# Changing a nanobody against an Alistipes helix-turn-helix domain-containing protein

The target, a helix-turn-helix domain-containing protein from Alistipes: MVKKARYYSNQEFVISIGQRIKELRKEHNHSQEYLIEKVRLSINCYETGTKVPTLMSIYKICEFYKISISEFFAPINYQH

The starting nanobody, numbered sequentially along its chain: QVQLQESGGGLVQAGGSLRLSCVASGRTISGYDMVWFRQAPGKERKFVAAISGSNTGYAESVKGRFTISRDNAKNTVHLQMNSLKPEDTAVYYCHSQRDGEPPIYWGKGTQVTVSS

A model of the two together, with the target as the first chain:
């Protein structure tokens, strides 16, 4: 039987990215407004899944928090 | 240079409704993320709602009661606020943002006061 991997929607992955951003922000006791101003990115939209960050946007967040992209994604559970 | 002007605030009883507007001038809002924040007396600004393209997002405290919308032809963003509570009392600010660009000015805000 063929697996229907696309039923595990991109939306679940987008939500996971948003949660990871929220975790990093809260670990540093930063407000959304503070982080938006510092990185010039729509953090509130990312955290709610309203907008999908680009890889460059994720890189900028990683650069700000001084972590690697691999460290950013390590806690994220990807599903099919 | 982009300027944002909020309007539509006022005094309303709990359970009532208000519709806020944010009019942009100097540049179209097409292609920008539009966000409402609010600031209660003595508190930090907190996220309320955002619209990016056709997608919307809300703070948990307002989900189901508030609806954000945009009218690109009128260069305007709206916040429809229903079932208002005293806890919604704040100055509401419109913010315009696009990834990688300098922040756009906050508007001066519009006062919303919800009496019990």
């Amino acid at each position: 039987m063929v697996k229907k991997a696309r039923y595990y929607s991109n939306q679940e992955f987008v939500i996971s990215i948003g949660q990871r951003i929220k975790e990093l922000r809260k670990e540093h006791n930063h407000s959304q407004e503070y982080l938006i101003e510092k990185v010039r990115l729509s953090i509130n939209c990312y955290e709610t899944g309203t907008k999908v960050p680009t890889l460059m946007s994720i890189y900028k967040i990683c650069e700000f928090y001084k972590i690697s992209i691999s460290e950013f994604f390590a806690p994220i559970n990807y599903q099919h | 240079q982009v300027q944002l002007q909020e309007s539509g605030g006022g005094l309303v009883q709990a359970g009532g409704s208000l519709r806020l507007s944010c009019v942009a001038s100097g540049r179209t809002i097409s292609g920008y993320d539009m966000v409402w924040f609010r600031q209660a007396p003595g508190k930090e600004r907190k996220f309320v709602a955002a619209i990016s393209g056709s997608n919307t997002g809300y703070a948990e405290s307002v989900k189901g009661r508030f609806t954000i919308s945009r009218d690109n032809a009128k260069n305007t963003v709206h916040l429809q606020m229903n079932s208002l509570k005293p806890e919604d009392t704040a100055v509401y600010y419109c913010h315009s943002q696009r990834d990688g660009e300098p922040p756009i000015y906050w508007g001066k805000g519009t006062q919303v006061t919800v009496s019990s």

All structures and outcomes here are computed, not measured in experiments.

## Pro102 to Tyr

Q: Pro102, in the binder's CDR3 loop, rests against target Arg40. Is a design with Tyr here better, worse or the same as the starting template?

A: Better, by prediction, and it becomes the template. Tyr102 also lies against Arg40, and its aromatic ring probably offers the flat, charged end of arginine a broader surface.

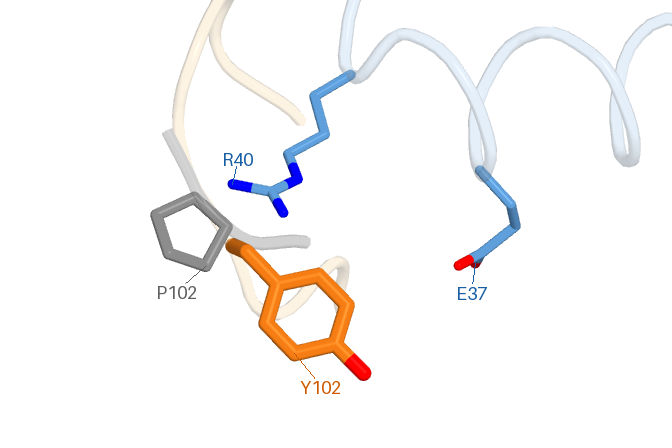
Pro102 to Tyr, with the old side chain gray, the new one orange, and target Glu37 and Arg40 blue. Each close-up shows one of several predicted models, with close polar atoms joined by dashes; a bond that most other predictions lack is treated as absent in the text.

## Val35 to Ile and Asp99 to Glu

Q: Val35 in CDR1 touches target Asn44. Asp99 in CDR3 contacts target Leu41, hydrogen-bonds to Ser42 and Tyr46, and forms a salt bridge with Lys51. How do Ile35 and Glu99 affect binding?

A: Predicted binding strength decreases, so the template stays. Ile35 still meets Asn44, but Glu99 loses the Ser42 bonds, and binder Gln97 trades its bond to Asn44 for one to the Leu41 backbone. Either larger side chain may disturb the fit.

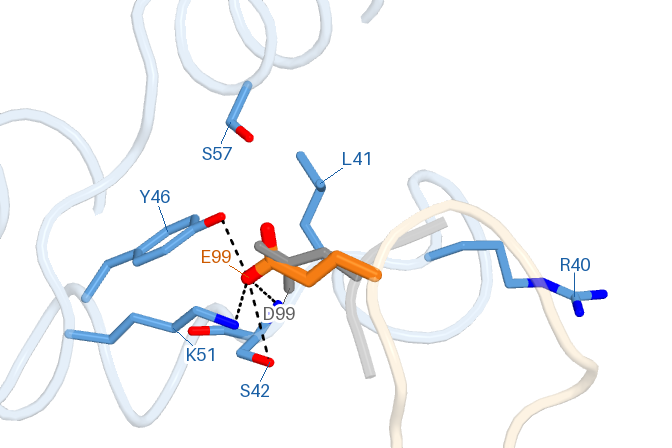
Asp99 to Glu, with target Leu41, Ser42, Tyr46 and Lys51.

## Ser52 to Gly

Q: Ser52 in CDR2 only grazes target Cys45, Thr50 and Lys51. Would a Gly52 design bind less well than the template?

A: Yes, far less well in the prediction, which finds no reliable binding arrangement. Such light contacts do not explain this; glycine may make the loop too flexible.

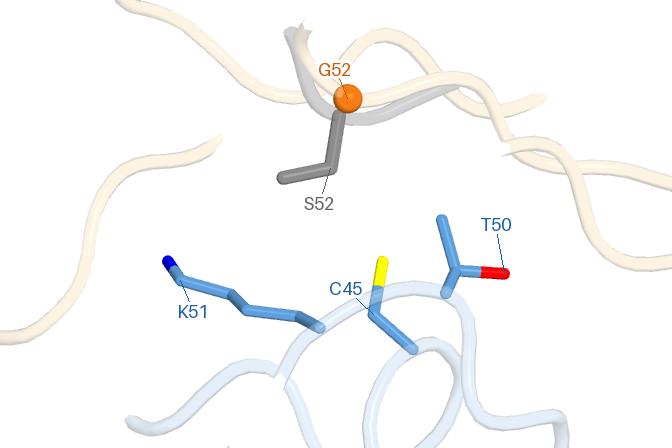
Ser52 to Gly, with target Cys45, Thr50 and Lys51.

## Ile104 to Met

Q: Ile104 in CDR3 sits against Ile36 and Glu37 on a target helix. Could Met here weaken the interaction?

A: Unlikely; it is predicted to strengthen it, and joins the template. Met104 keeps Ile36 and reaches target Arg40 in place of Glu37. Its flexible, unbranched chain may follow this surface more closely.

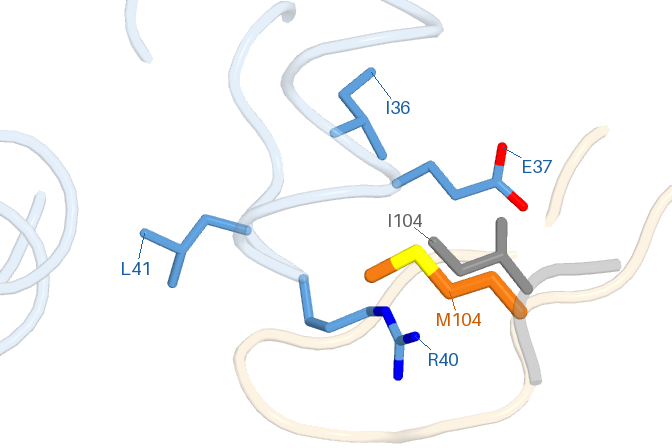
Ile104 to Met, with target Ile36, Glu37, Arg40 and Leu41.

## Ser52 to Gln

Q: Would changing binder Ser52, at the fringe of target Cys45, Thr50 and Lys51, to Gln help or hurt?

A: It is predicted to hurt greatly. Gln52 still brushes Thr50 and Lys51, so the contacts reveal little. Alongside the glycine result, this suggests that serine's small polar side chain supports the loop's shape.

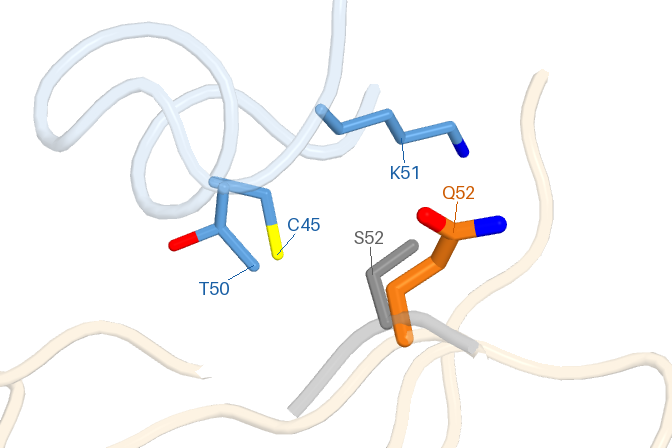
Ser52 to Gln, with target Cys45, Thr50 and Lys51.

## Gly100 to Asn and Met104 to Pro

Q: In CDR3, Gly100 bonds backbone to backbone with target Arg40, while Met104 touches Ile36 and Arg40. Do Asn100 and Pro104 together improve, impair or maintain binding?

A: They are predicted to impair it. Asn100 keeps the backbone bond and adds a hydrogen bond to target Lys60, but Pro104 makes no lasting contact. The lost packing may outweigh the new bond.

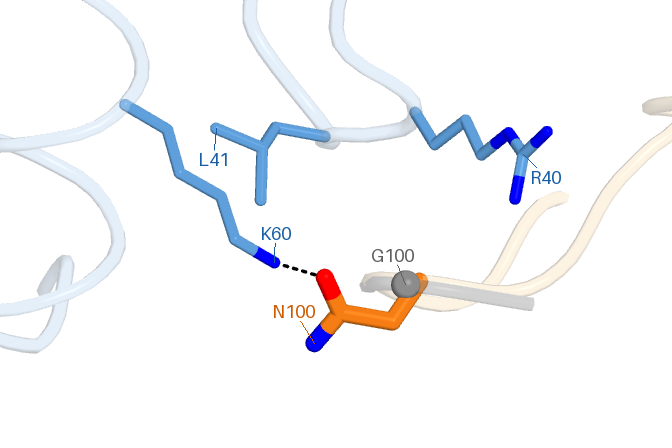
Gly100 to Asn, with target Arg40, Leu41 and Lys60.

## Arg98 to Trp

Q: Arg98 in CDR3 hardly reaches target Arg40. Is a Trp98 design better, worse or the same as the template?

A: Worse, as computed. Trp98 is just as marginal to the interface, so the contacts leave the loss unexplained.

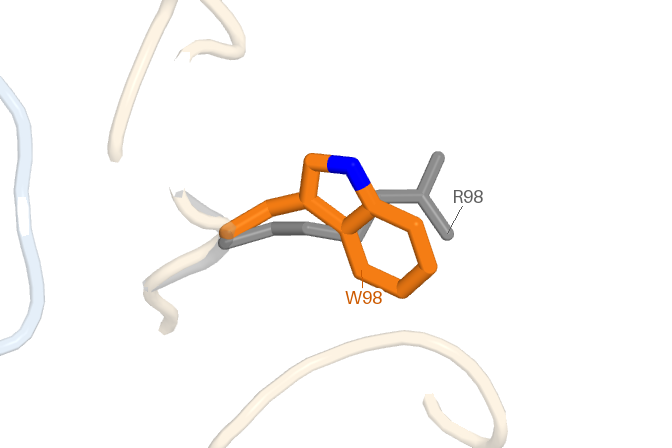
Arg98 to Trp, with no target residue near enough to draw.

## Thr56 to Ile

Q: Thr56 in CDR2 lightly touches target Thr50. What impact does Ile here have on binding?

A: Modelled binding strength decreases. Ile56 likewise only grazes Thr50, while binder Val35 loses contact with target Asn44. Replacing the polar side chain may shift how the binder sits.

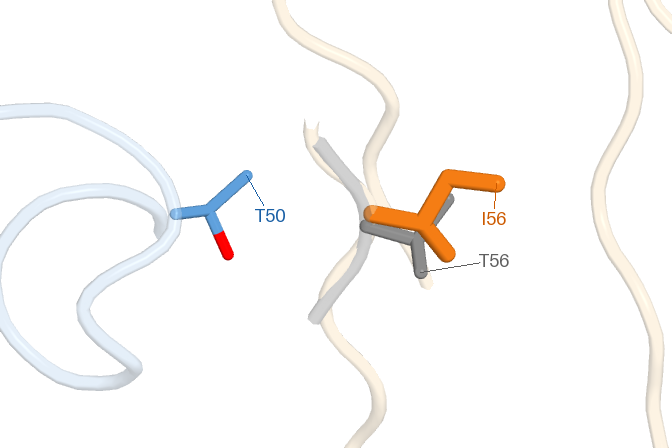
Thr56 to Ile, with target Thr50.

## Ala50 to Ile and Tyr102 to Gln

Q: Ala50 in CDR2 skims target Cys45 and Thr50, and binder Tyr102 leans on target Arg40. Would a design with Ile50 and Gln102 bind less well?

A: Yes, far less well by prediction, with no dependable placement on the target. Crowding at position 50, loss of the aromatic ring, or both could be responsible.

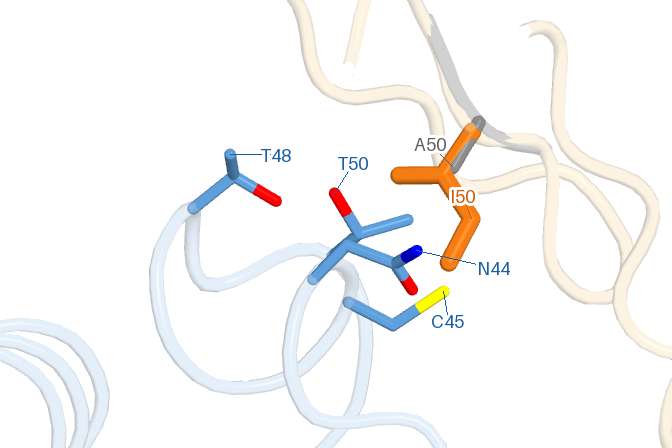
Ala50 to Ile, overlaid on the template's pose, with target Asn44, Cys45, Thr48 and Thr50.

## Ser52 to Gly alongside Met104

Q: Binder Ser52 makes only faint contact with target Cys45, Thr50 and Lys51. Could Gly here weaken the interaction now that the template carries Met104?

A: Yes, the predicted weakening is large, and again no convincing complex emerges. The preference for serine appears to hold with either Ile or Met at position 104.

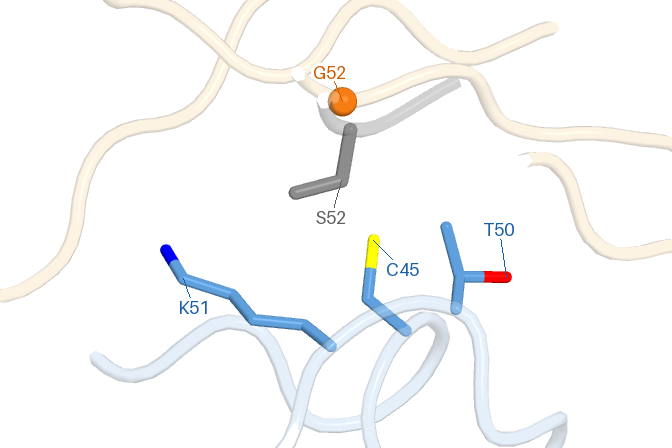
Ser52 to Gly, beside target Cys45, Thr50 and Lys51.

## Val35 to Leu and Asp99 to Glu

Q: Binder Val35 meets target Asn44, and binder Asp99 engages target Leu41, Ser42, Tyr46 and Lys51. Would Leu35 with Glu99 help or hurt?

A: The pair is expected to hurt badly. Both residues keep those partners, although framework Arg45 no longer nestles against target Glu33. The contacts hardly account for so large a loss; extra bulk at either position may strain the fit.

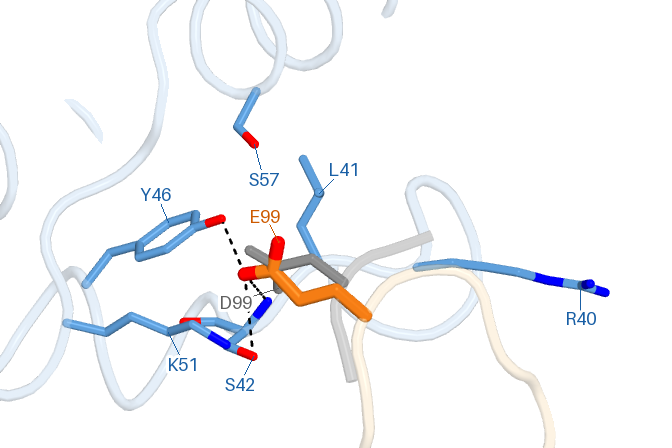
Asp99 to Glu, beside target Leu41, Ser42, Tyr46 and Lys51.

## Gly57 to Lys and Arg98 to Gln

Q: The backbone of Gly57 in CDR2 hydrogen-bonds to target Thr50, while binder Arg98 grazes target Arg40. Do Lys57 and Gln98 improve, impair or maintain binding?

A: They severely impair predicted binding, leaving the binder's placement uncertain. A long side chain at position 57 might obstruct the close backbone approach, though Gln98 could also contribute.

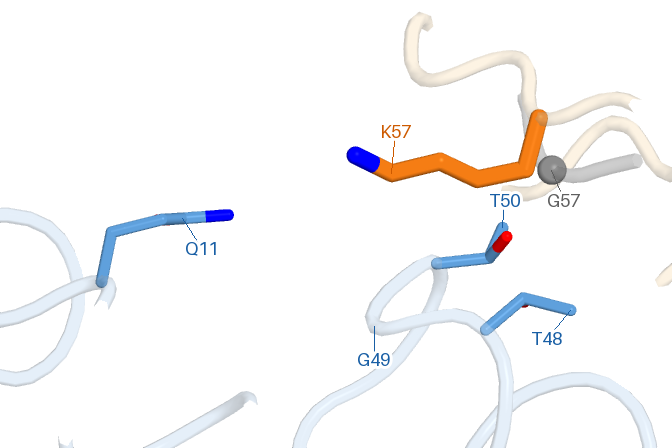
Gly57 to Lys, with target Gln11, Thr48, Gly49 and Thr50.

## Asp99 to Ala

Q: Binder Asp99 touches target Leu41 and bonds to Ser42, Tyr46 and Lys51. Is an Ala99 design better, worse or the same?

A: Far worse, by prediction. Ala99 merely brushes target Arg40 and Leu41, and the hydrogen bonds and salt bridge vanish. This isolated change points to the carboxylate as an anchor.

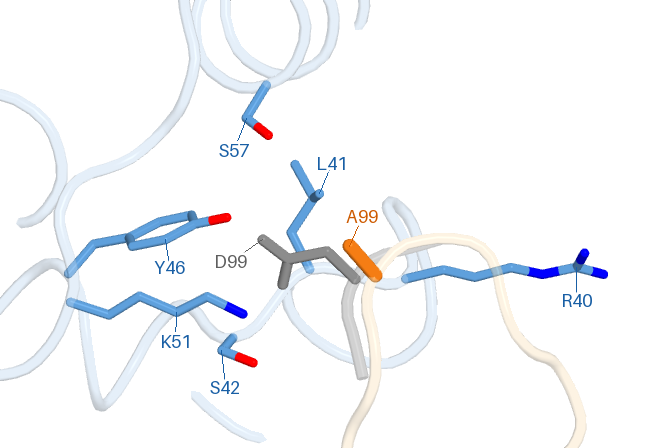
Asp99 to Ala, with target Arg40, Leu41, Ser42, Tyr46 and Lys51.

## Asn55 to Arg and Gln97 to Ser

Q: Asn55 in CDR2 lies against target Thr50 and hydrogen-bonds to its backbone. Gln97 in CDR3 bonds to target Ser42 and Asn44. How do Arg55 and Ser97 affect binding?

A: Computed binding strength falls sharply. Arg55 still touches Thr50 but bonds to the target's Gly49 backbone instead, and Ser97 keeps only Ser42. Arginine may be too long, or serine too short, for the original bonds.

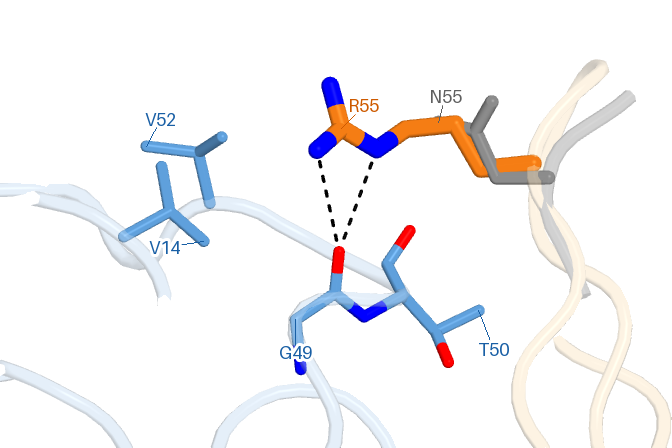
Asn55 to Arg, with target Val14, Gly49, Thr50 and Val52.

## Gly100 to Asn and Glu101 to Val

Q: Binder Gly100 shares a backbone bond with target Arg40, which its CDR3 neighbor Glu101 scarcely reaches. Would a design with Asn100 and Val101 bind less well?

A: No, it is predicted to bind better, and both changes enter the template. Asn100 keeps the backbone bond and again reaches target Lys60, while Val101 makes no sustained contact. The Lys60 bond plausibly helps, but neither change is tested alone.

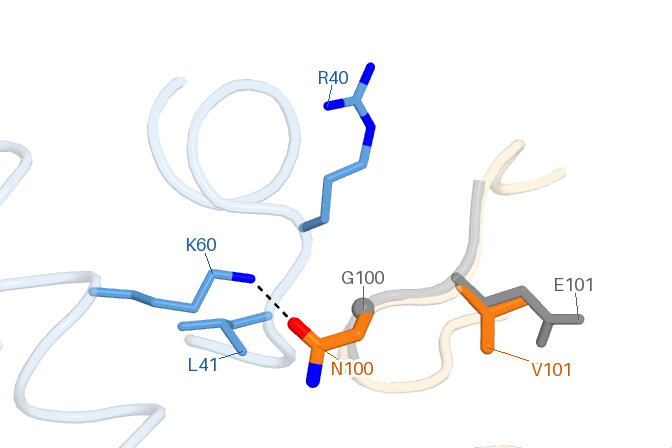
Gly100 to Asn and Glu101 to Val, with target Arg40, Leu41 and Lys60.

## Thr28 to Ser and Tyr102 to Pro

Q: Thr28 in CDR1 has no regular target partner, and binder Tyr102 rests on target Arg40. Could Ser28 and Pro102 weaken the interaction?

A: Yes, they are expected to weaken it. Ser28 remains unengaged, and Pro102 only skims Arg40. Losing tyrosine is the likelier cause, given its earlier advantage over proline as a single change.

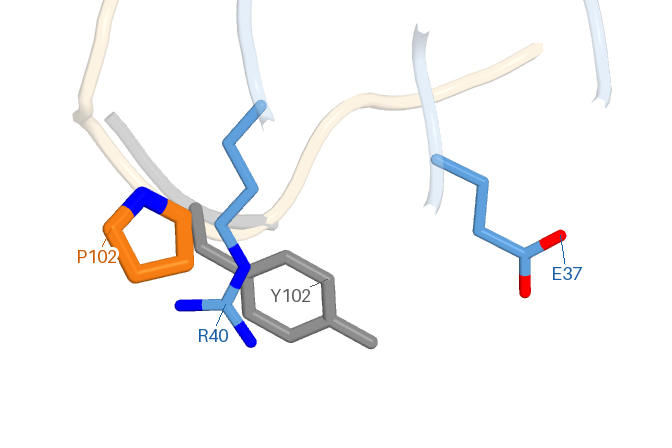
Tyr102 to Pro, with target Glu37 and Arg40.

## Asn100 to Leu and Tyr102 to Asp

Q: Binder Asn100 bonds to target Arg40 and Lys60, and binder Tyr102 presses against Arg40. Would Leu100 with Asp102 help or hurt?

A: They are predicted to hurt greatly. Leu100 keeps the backbone bond and touches target Leu41 and Lys60, but loses the Lys60 hydrogen bond. Asp102 hardly meets Arg40 despite their opposite charges. Either loss may matter.

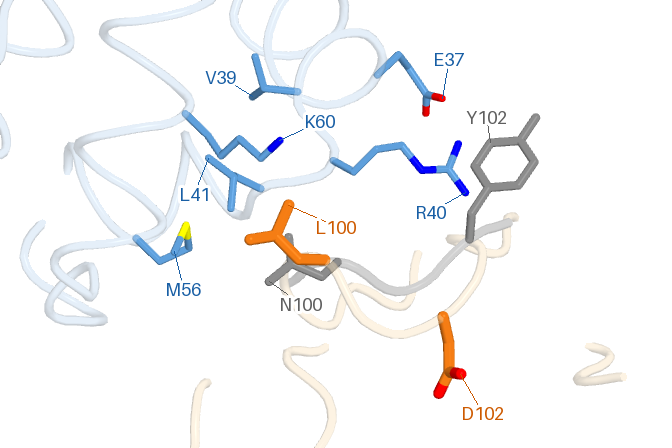
Asn100 to Leu and Tyr102 to Asp, with target Glu37, Arg40, Leu41 and Lys60.

## The final design

The best design carries Gly100 to Asn, Glu101 to Val, Pro102 to Tyr and Ile104 to Met, all in CDR3. It is predicted to bind far better than the start, with moderate confidence in the modelled interface.

Its sequence: QVQLQESGGGLVQAGGSLRLSCVASGRTISGYDMVWFRQAPGKERKFVAAISGSNTGYAESVKGRFTISRDNAKNTVHLQMNSLKPEDTAVYYCHSQRDNVYPMYWGKGTQVTVSS

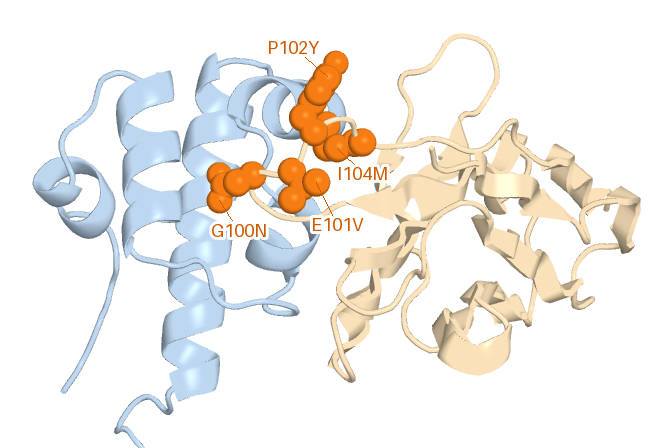
The final complex, with the target pale blue, the binder pale orange and the changed side chains as orange spheres.

## What this target wants from a binder

The predictions favor a short acidic side chain at binder position 99, where Asp links target Ser42, Tyr46 and Lys51. Binder Asp33, never varied, also pairs with Lys51. Around them, the favored design keeps compact Val35 against target Asn44, the Gln97 amide bridging Ser42 and Asn44, and Asn55 and Gly57 bonded to target Thr50. In the unchanged framework, Phe47 covers target Asn44 and Thr48, while Arg45 and Trp106 meet target Glu33.

In CDR3, the predictions prefer aromatic Tyr102 on target Arg40, flexible, hydrophobic Met104 on target Ile36, and polar Asn100, accompanied by Val101, reaching target Lys60.

They argue against removing the Asp99 carboxylate or the Tyr102 ring and, from paired changes only, against added bulk at binder positions 35, 50, 55, 57 and 99, serine at 97 or proline at 104. Light contact does not make a position free to change: binder Ser52, Thr56 and Arg98 hardly touch the target, yet every design replacing them is predicted to bind less well.